A nanobody against archaeal elongation factor 1-beta

The starting design is a 122-residue nanobody modelled against elongation factor 1-beta from a Euryarchaeota archaeon, or possibly one domain of that protein.

Target sequence: MGTVSVIYRVLPQDVETNIETIMEEIKKAVPSDVTLRGMQVKDVAFGLKEVLVAVLMKDEGGKADEVEKKLSTISGVGSVDVLDITLV

Starting nanobody: QVQLQESGGGLVQAGGSLRLSCAASGNIFSTNSTGWYRQAPGKEREFVAGILVSGKTFYADSVKGRFTISRDNAKNTVYLQMNSLKPEDTAVYYCAVERKSPYDPDDPEIYWGQGTQVTVSS

Predicted starting complex, target first:
């Protein structure tokens, strides 16, 4: 079993949502056995922004889904998608 | 040439409802993010609601829970359902499409309709 790199896309519910607050809540929501590599804010449309979240975790079934669900529960988050999973 | 045509505006009493429509030629709404803006007299044009190509919707705080944006790709039409209208919602409402330029993809162009007047009386 190796280590995987996962990239999540976190979209806010609306345009006024404070993206910095979402980024702080992401740091808190990432489990202790998952390494947060970084976050990048990108423009989407009409002033809406998104956060790309890069993490490292053990290659264990269901782990990426577990993290996705935790991120989805953050107040102000409208959706979370997995963009990439890469064995490292 | 792409043209955006709004309809459905009018005079309505506070608490009432209106449904705005934005029609376009071609498949512009299935390939581009679309939104509604409004401009009240003496104020700057402000964002109201948007819908991404994926179908994800997002709203300004002032209309959240009262307005709903939707898209019918088969009819090439985007709608704004406005419920629980307030006098503060009085404005000219504009349909907008955000397109990325093939020559400068980091500088998107916004295409505007001519606008439709919504007046909410107290």
């Amino acid at each position: 079993m190796g280590t995987v790199s996962v990239i999540y896309r976190v979209l806010p519910q609306d345009v006024e949502t404070n993206i910095e607050t979402i980024m702080e809540e992401i740091k808190k929501a990432v489990p202790s056995d998952v390494t947060l590599r970084g976050m990048q804010v990108k423009d989407v449309a009409f002033g809406l922004k998104e956060v790309l979240v890069a993490v490292l975790m053990k290659d264990e079934g269901g782990k990426a889904d577990e993290v996705e669900k935790k991120l989805s529960t953050i107040s102000g988050v409208g959706s979370v998608d997995v963009l990439d999973i890469t064995l490292v | 040439q792409v043209q955006l045509q709004e309809s459905g505006g009018g005079l309505v009493q506070a608490g009432g409802s209106l449904r705005l429509s934005c029609a376009a030629s071609g498949n512009i709404f299935s390939t581009n993010s679309t939104g509604w803006y409004r401009q009240a007299p003496g104020k700057e044009r402000e964002f109201v609601a948007g819908i991404l190509v994926s179908g994800k919707t997002f709203y300004a705080d002032s209309v959240k829970g009262r307005f709903t944006i939707s898209r019918d790709n088969a009819k090439n039409t985007v709608y704004l359902q406005m419920n629980s209208l307030k006098p503060e919602d009085t404005a000219v409402y504009y349909c907008a499409v955000e397109r990325k330029s093939p020559y400068d993809p980091d500088d998107p162009e916004i295409y505007w309709g001519q606008g439709t007047q919504v007046t909410v009386s107290s």

Residues are numbered sequentially along each chain, without an antibody numbering scheme. All structures and outcomes here are computed, so every statement about binding is a prediction rather than a measurement.

The nanobody gathers Tyr37 and Phe47 from its framework, Phe58 from CDR2 and Glu98 from CDR3 around the target's Phe46, a loop residue. Nearby, the binder's Leu52 rests against target Val44, and its Phe47 also reaches target Val15. The binder's Lys64 forms a salt bridge with target Asp14, while its Asp61 lies close to the like charges of target Asp14 and Glu16. Each mutant is made from the best design so far, the parent, and compared with it.

We begin with histidine in place of Lys56, a CDR2 residue that leans on the target's Gly78. The mutant is predicted to outperform the parent, and takes over that role. His56 keeps the Gly78 contact, adds target Leu11, and hydrogen bonds to the target's Ser79 and Pro12 backbone. The binder's Leu52 also reaches Leu11, and its Tyr59 gains a backbone hydrogen bond with target Val15. A compact ring with polar nitrogens probably suits this partly greasy, partly polar patch better than a flexible chain.

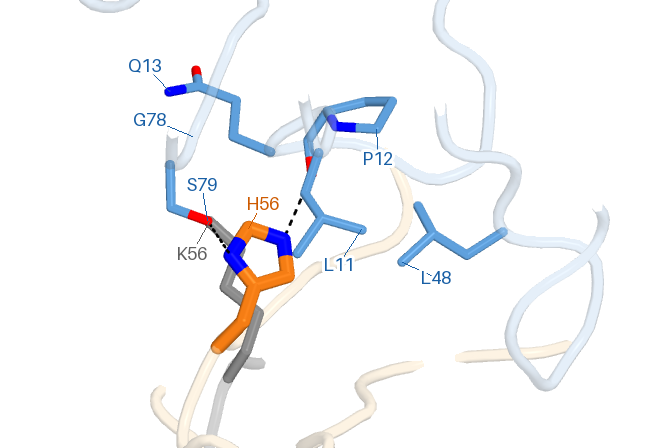
Histidine (orange) in place of Lys56 (gray), with target residues in blue, including Leu11, Pro12, Gly78 and Ser79. In every panel, a dashed line is a polar contact in that particular model; the text follows the consensus of the predictions, so the two can differ.

Next is asparagine in place of Asp104, a CDR3 residue with no lasting contact with the target. This seems not to matter for predicted binding, and the parent stays. Asn104 is equally detached, so the lost charge presumably lies too far away to count.

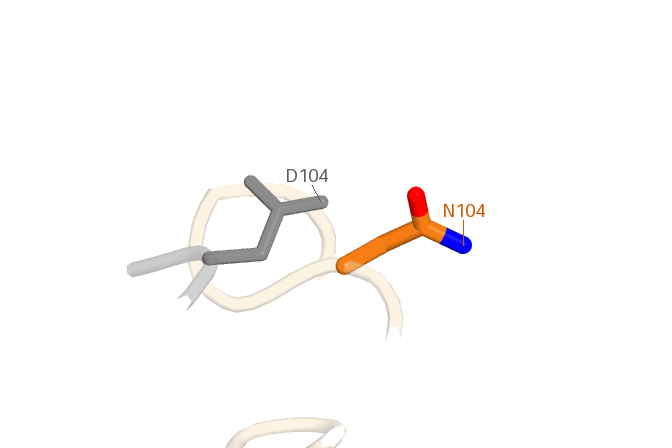
Asparagine in place of Asp104, with no target residue near enough to be drawn.

Another mutant has tyrosine in place of Phe58, whose ring lies against the target's Phe46 and Leu48. The predicted effect on binding is detrimental, so phenylalanine is kept. Tyr58 retains Leu48, picks up target Gln13 and Val15, and hydrogen bonds to the backbone of target Ala45, but it loses Phe46. Accommodating the hydroxyl may pull the ring away from an aromatic partner worth more than the new contacts.

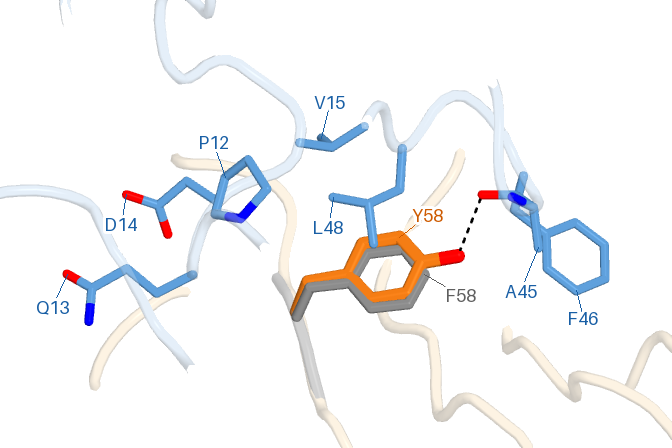
Tyrosine in place of Phe58, among target residues including Gln13, Val15, Ala45, Phe46 and Leu48.

Now we have arginine in place of His56, the ring that meets target Leu11, Pro12, Gly78 and Ser79. The change is predicted to hurt binding and is dropped. Arg56 holds on to Gly78 and the Pro12 backbone but gives up Leu11 and Ser79. The binder also loses the Leu52 contact with Leu11, the Tyr59 backbone bond to Val15, and a hydrogen bond from Lys64 to target Gln13. Like lysine, this long, charged side chain seems to seat CDR2 less snugly.

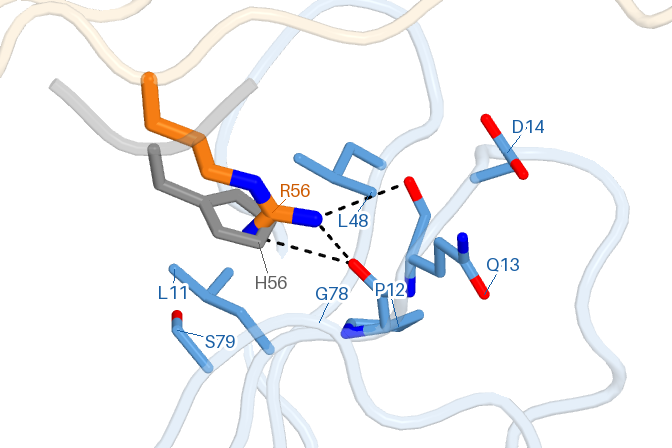
Arginine in place of His56, near target Leu11, Pro12, Gly78 and Ser79.

In CDR3 comes tryptophan in place of Lys100, which only grazes the target's Val44. This mutant is predicted to underperform the parent by a wide margin. It has no reliable modelled placement on the target, so there are no new contacts to read. The bulky indole may not fit, though so faint an original contact hardly explains the loss.

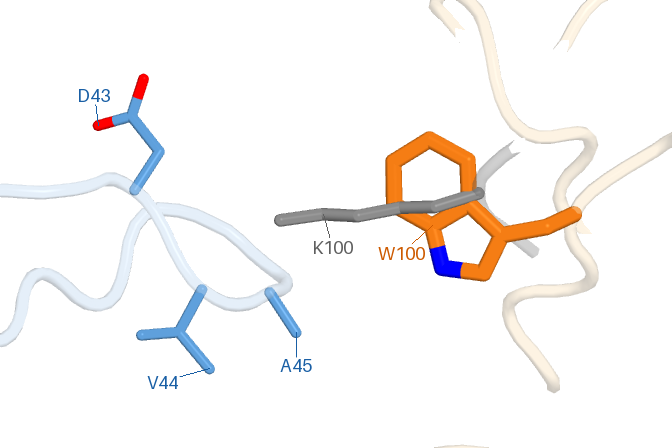
Tryptophan in place of Lys100, beside target Asp43, Val44 and Ala45.

Also in CDR3 is alanine in place of Val97, which just brushes the target's Phe46. The mutation appears to make little difference to computed binding, and valine remains. Ala97 brushes Phe46 in the same way, suggesting that the extra methyl groups contribute little to the interface.

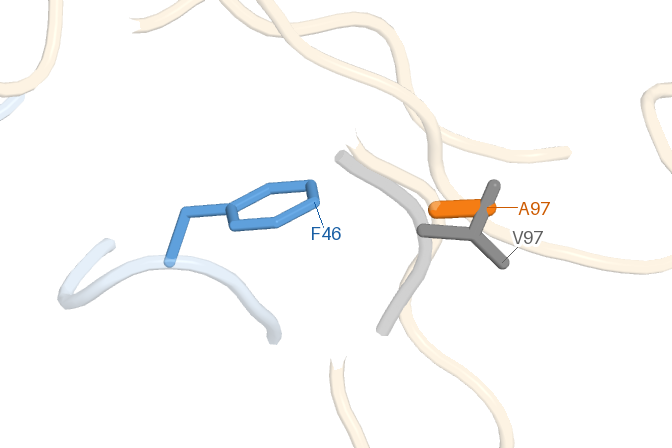
Alanine in place of Val97, with target Phe46.

Back in CDR2, we have aspartate in place of Phe58, the partner of target Phe46 and Leu48. The predicted effect is severely detrimental. No dependable pose emerges. The mutation removes a large nonpolar surface and would put a charge among hydrophobic side chains, and either could be costly.

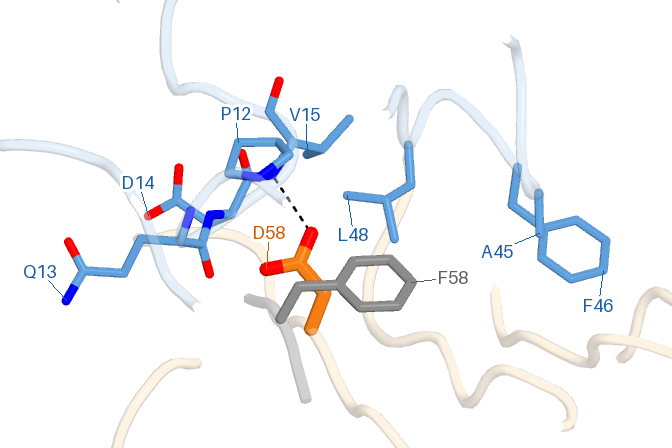
Aspartate in place of Phe58, near target Val15, Phe46 and Leu48.

In CDR1, a mutant carries valine in place of Ser33, which lightly touches the target's Ala45 and Phe46. The change is expected to hurt binding badly, and serine stays. The model cannot place this nanobody with any certainty. Valine is only modestly larger, so space may be tight here, or the serine hydroxyl may help shape the loop.

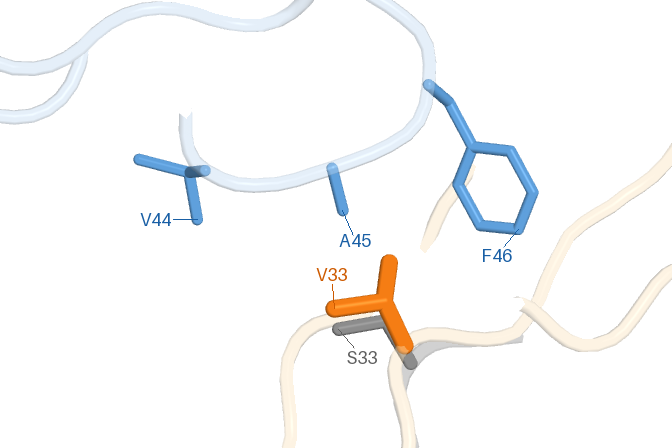
Valine in place of Ser33, laid onto the parent's pose beside target Val44, Ala45 and Phe46.

The same position then receives tryptophan in place of Ser33, at that glancing contact with target Ala45 and Phe46. In the prediction, this mutant falls far below the parent. Again there is no trustworthy pose. Both replacements are larger and less polar than serine, so crowding is a plausible cause, though it cannot be separated from loss of the hydroxyl.

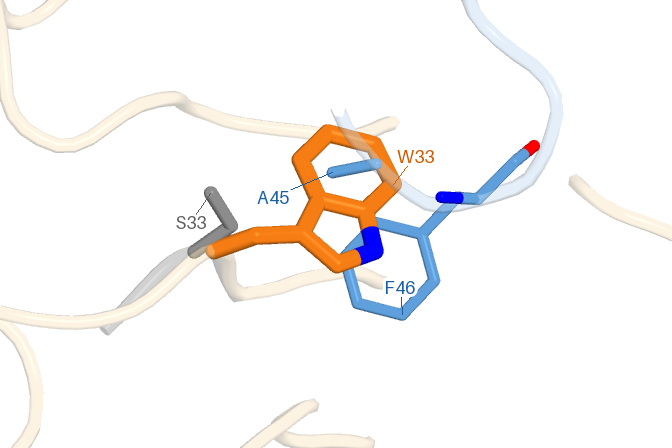
Tryptophan in place of Ser33, laid onto the parent's pose beside target Ala45 and Phe46.

Next comes isoleucine in place of Phe58, against target Phe46 and Leu48. This seems to do great harm to predicted binding. The complex has no well-defined arrangement. Isoleucine is nonpolar, so hydrophobicity alone is apparently insufficient, and its branched chain may lack the reach and flat face of the ring.

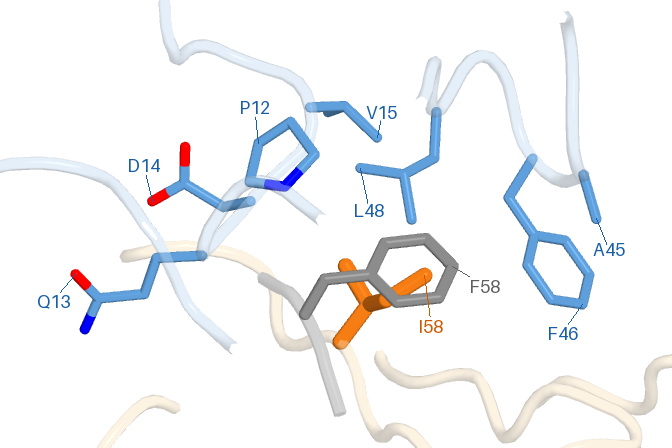
Isoleucine in place of Phe58, near target Val15, Phe46 and Leu48.

Then we have leucine in place of Phe58, at the same contact with target Phe46 and Leu48. The computed effect on binding is strongly unfavorable. This mutant also lacks a credible pose. Leucine branches farther from the backbone than isoleucine, which points to the missing aromatic ring as the shared problem.

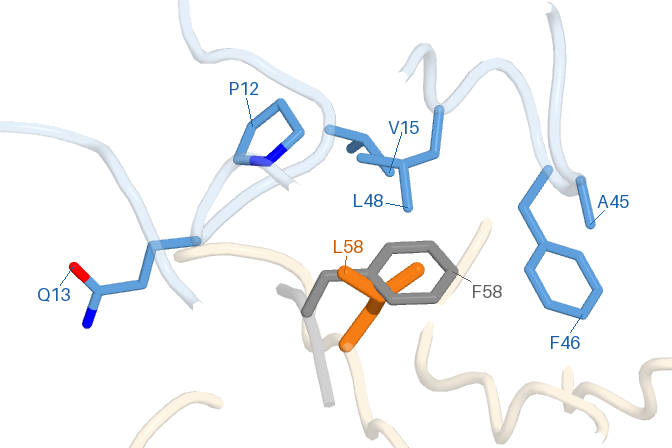
Leucine in place of Phe58, near target Val15, Phe46 and Leu48.

In CDR3, a mutant has leucine in place of Glu98, which lies against target Ala45 and Phe46 and hydrogen bonds to the Phe46 backbone. The change is predicted to be neutral for binding, so glutamate is retained. Leu98 covers the same residues without the hydrogen bond. Perhaps the packing is what counts, or the lost bond is offset by no longer having to bury a charged group.

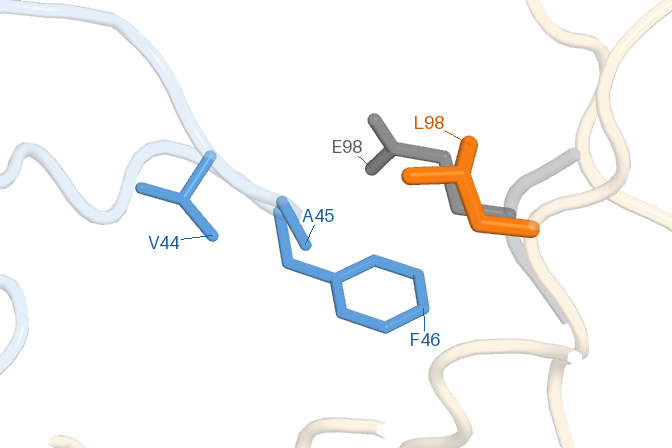
Leucine in place of Glu98, beside target Val44, Ala45 and Phe46.

In CDR2 we turn to asparagine in place of Ser54, which makes only slight contact with the target's Arg9. The mutant is predicted to outperform the parent and becomes the new one, with His56 carried along. Asn54 hydrogen bonds to the target's Asp81. The longer side chain probably lets its amide reach a carboxylate that serine cannot.

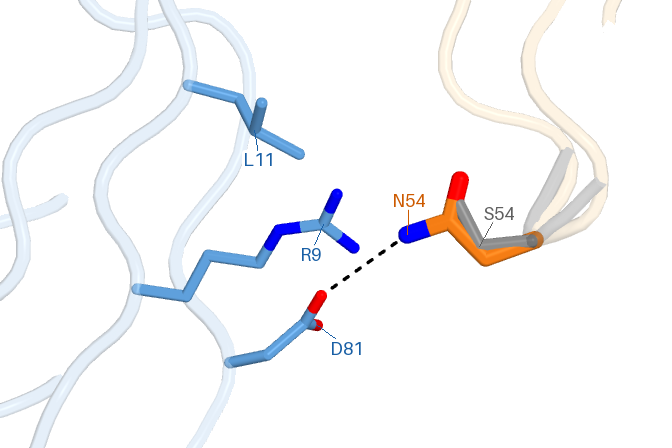
Asparagine in place of Ser54, with target Arg9, Leu11 and Asp81.

Another mutant puts isoleucine in place of Gly35, a CDR1 residue at the fringe of the target's Phe46. This appears to damage predicted binding heavily, and glycine stays. No convincing pose is found. Having no side chain, glycine may leave room for Phe46 that isoleucine would fill.

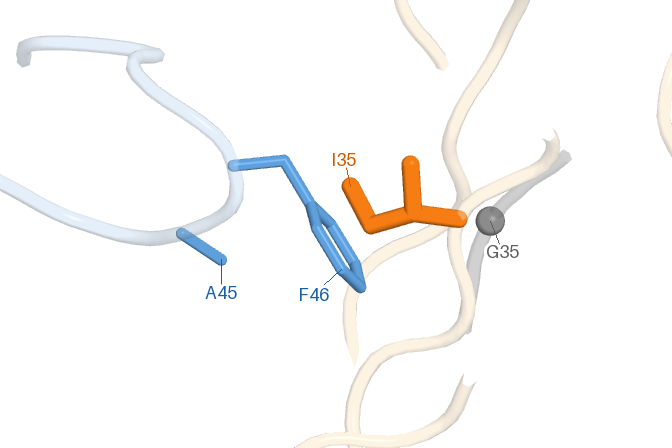
Isoleucine in place of Gly35, laid onto the parent's pose beside target Ala45 and Phe46.

Next is phenylalanine in place of His56, which touches target Leu11 and Gly78 and hydrogen bonds to Pro12 and Ser79. The predicted effect is neutral, and histidine is kept. Phe56 lies against target Leu11, Leu48, Gly78 and Ser79, and the binder's Phe58 gains target Val15. The histidine's hydrogen bonds disappear, as do the Asn54 bond to Asp81 and the Tyr59 backbone bonds to target Gln13 and Val15. Broader packing seems to balance the lost polar contacts. Both rings reach Leu11, which neither lysine nor arginine does.

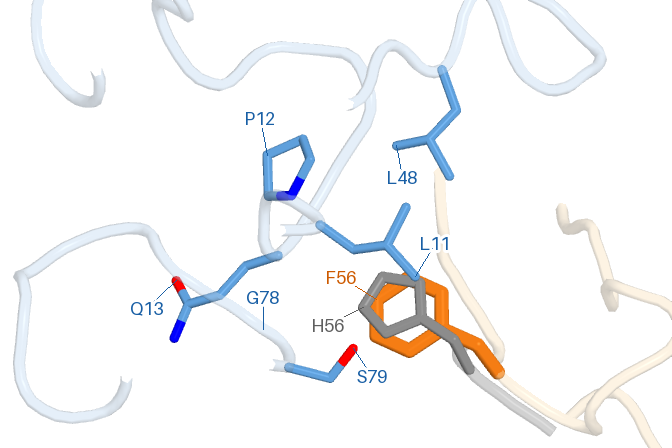
Phenylalanine in place of His56, near target Leu11, Leu48, Gly78 and Ser79.

We return to threonine in place of Phe58, the ring against target Phe46 and Leu48. The change is predicted to hurt binding greatly and is set aside. Its placement on the target is unresolved. A short, partly polar side chain probably cannot span that hydrophobic surface, consistent with the other nonaromatic replacements.

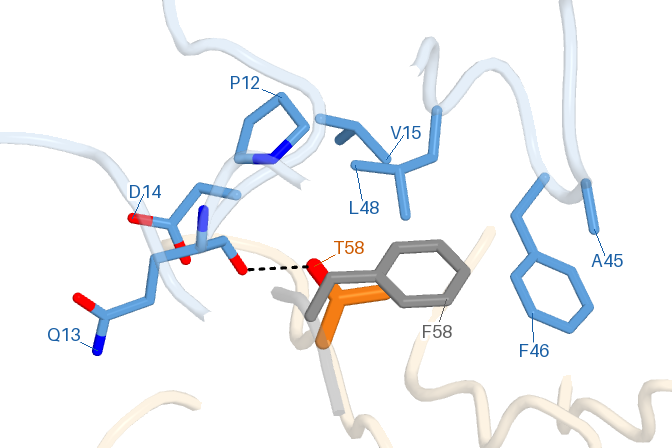
Threonine in place of Phe58, near target Val15, Phe46 and Leu48.

One residue along is tryptophan in place of Tyr59, whose backbone hydrogen bonds with the backbone of target Gln13 and Val15. This mutant is predicted to outperform the parent by a large margin, and replaces it. Trp59 preserves those bonds and now also lies against target Gln13 and Asp14. The binder's Thr57 gains a backbone hydrogen bond to Gln13, and its Phe58 extends to Gln13 and Val15. In exchange, Lys64 loses its contact and salt bridge with Asp14, and Asp61 stops packing against Glu16. The larger ring probably settles CDR2 more closely along this target loop, outweighing an exposed salt bridge.

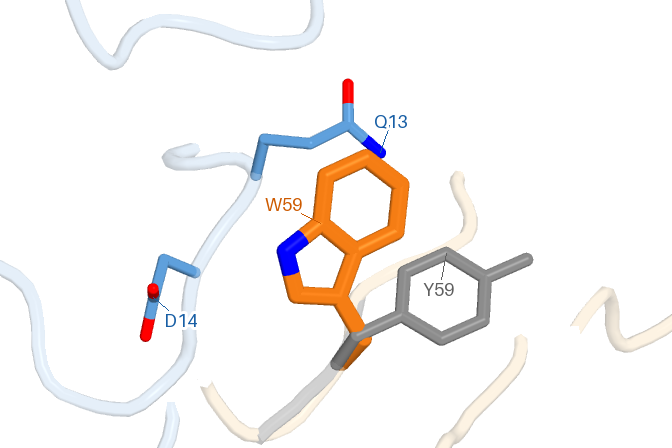
Tryptophan in place of Tyr59, beside target Gln13 and Asp14.

The best design overall carries Asn54, His56 and Trp59, all in CDR2. It ranks far above the starting design in predicted binding, and its interface is modelled with confidence.

Final nanobody: QVQLQESGGGLVQAGGSLRLSCAASGNIFSTNSTGWYRQAPGKEREFVAGILVNGHTFWADSVKGRFTISRDNAKNTVYLQMNSLKPEDTAVYYCAVERKSPYDPDDPEIYWGQGTQVTVSS

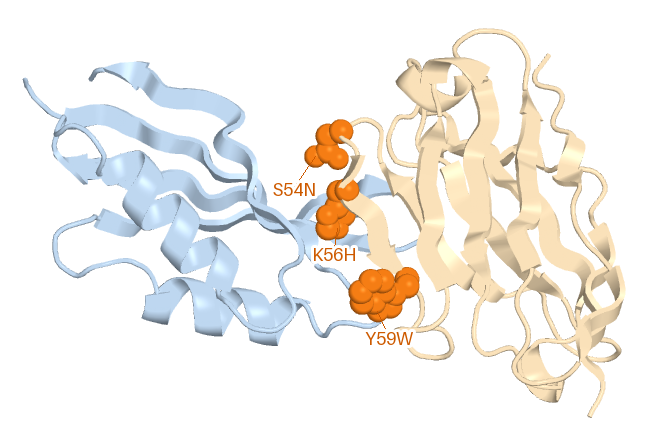
The whole final complex, with the target pale blue, the binder pale orange and the side chains that differ from the start as orange spheres.

The predictions favor a binder that encloses the target's Phe46 and fits CDR2 closely along the target from Leu11 to Val15. Position 58 wants phenylalanine, bridging target Phe46 and Leu48. Tyrosine is worse there, and every nonaromatic replacement tried is far worse. The binder's Tyr37 and Phe47 also line Phe46, although their contribution is untested.

Along the rest of CDR2, the predictions favor tryptophan at 59 against target Gln13 and Asp14, and asparagine at 54 to reach target Asp81. Position 56 prefers a ring that reaches target Leu11, with histidine and phenylalanine about equal. Position 98 accepts glutamate or leucine against target Ala45 and Phe46, while the mutations tried at 97 and 104 change little.

The things to avoid, on these predictions, are lysine or arginine at 56, larger nonpolar side chains at Ser33 and Gly35, and tryptophan at Lys100. Those last three positions scarcely touch the target, yet a light contact is evidently no promise of spare room.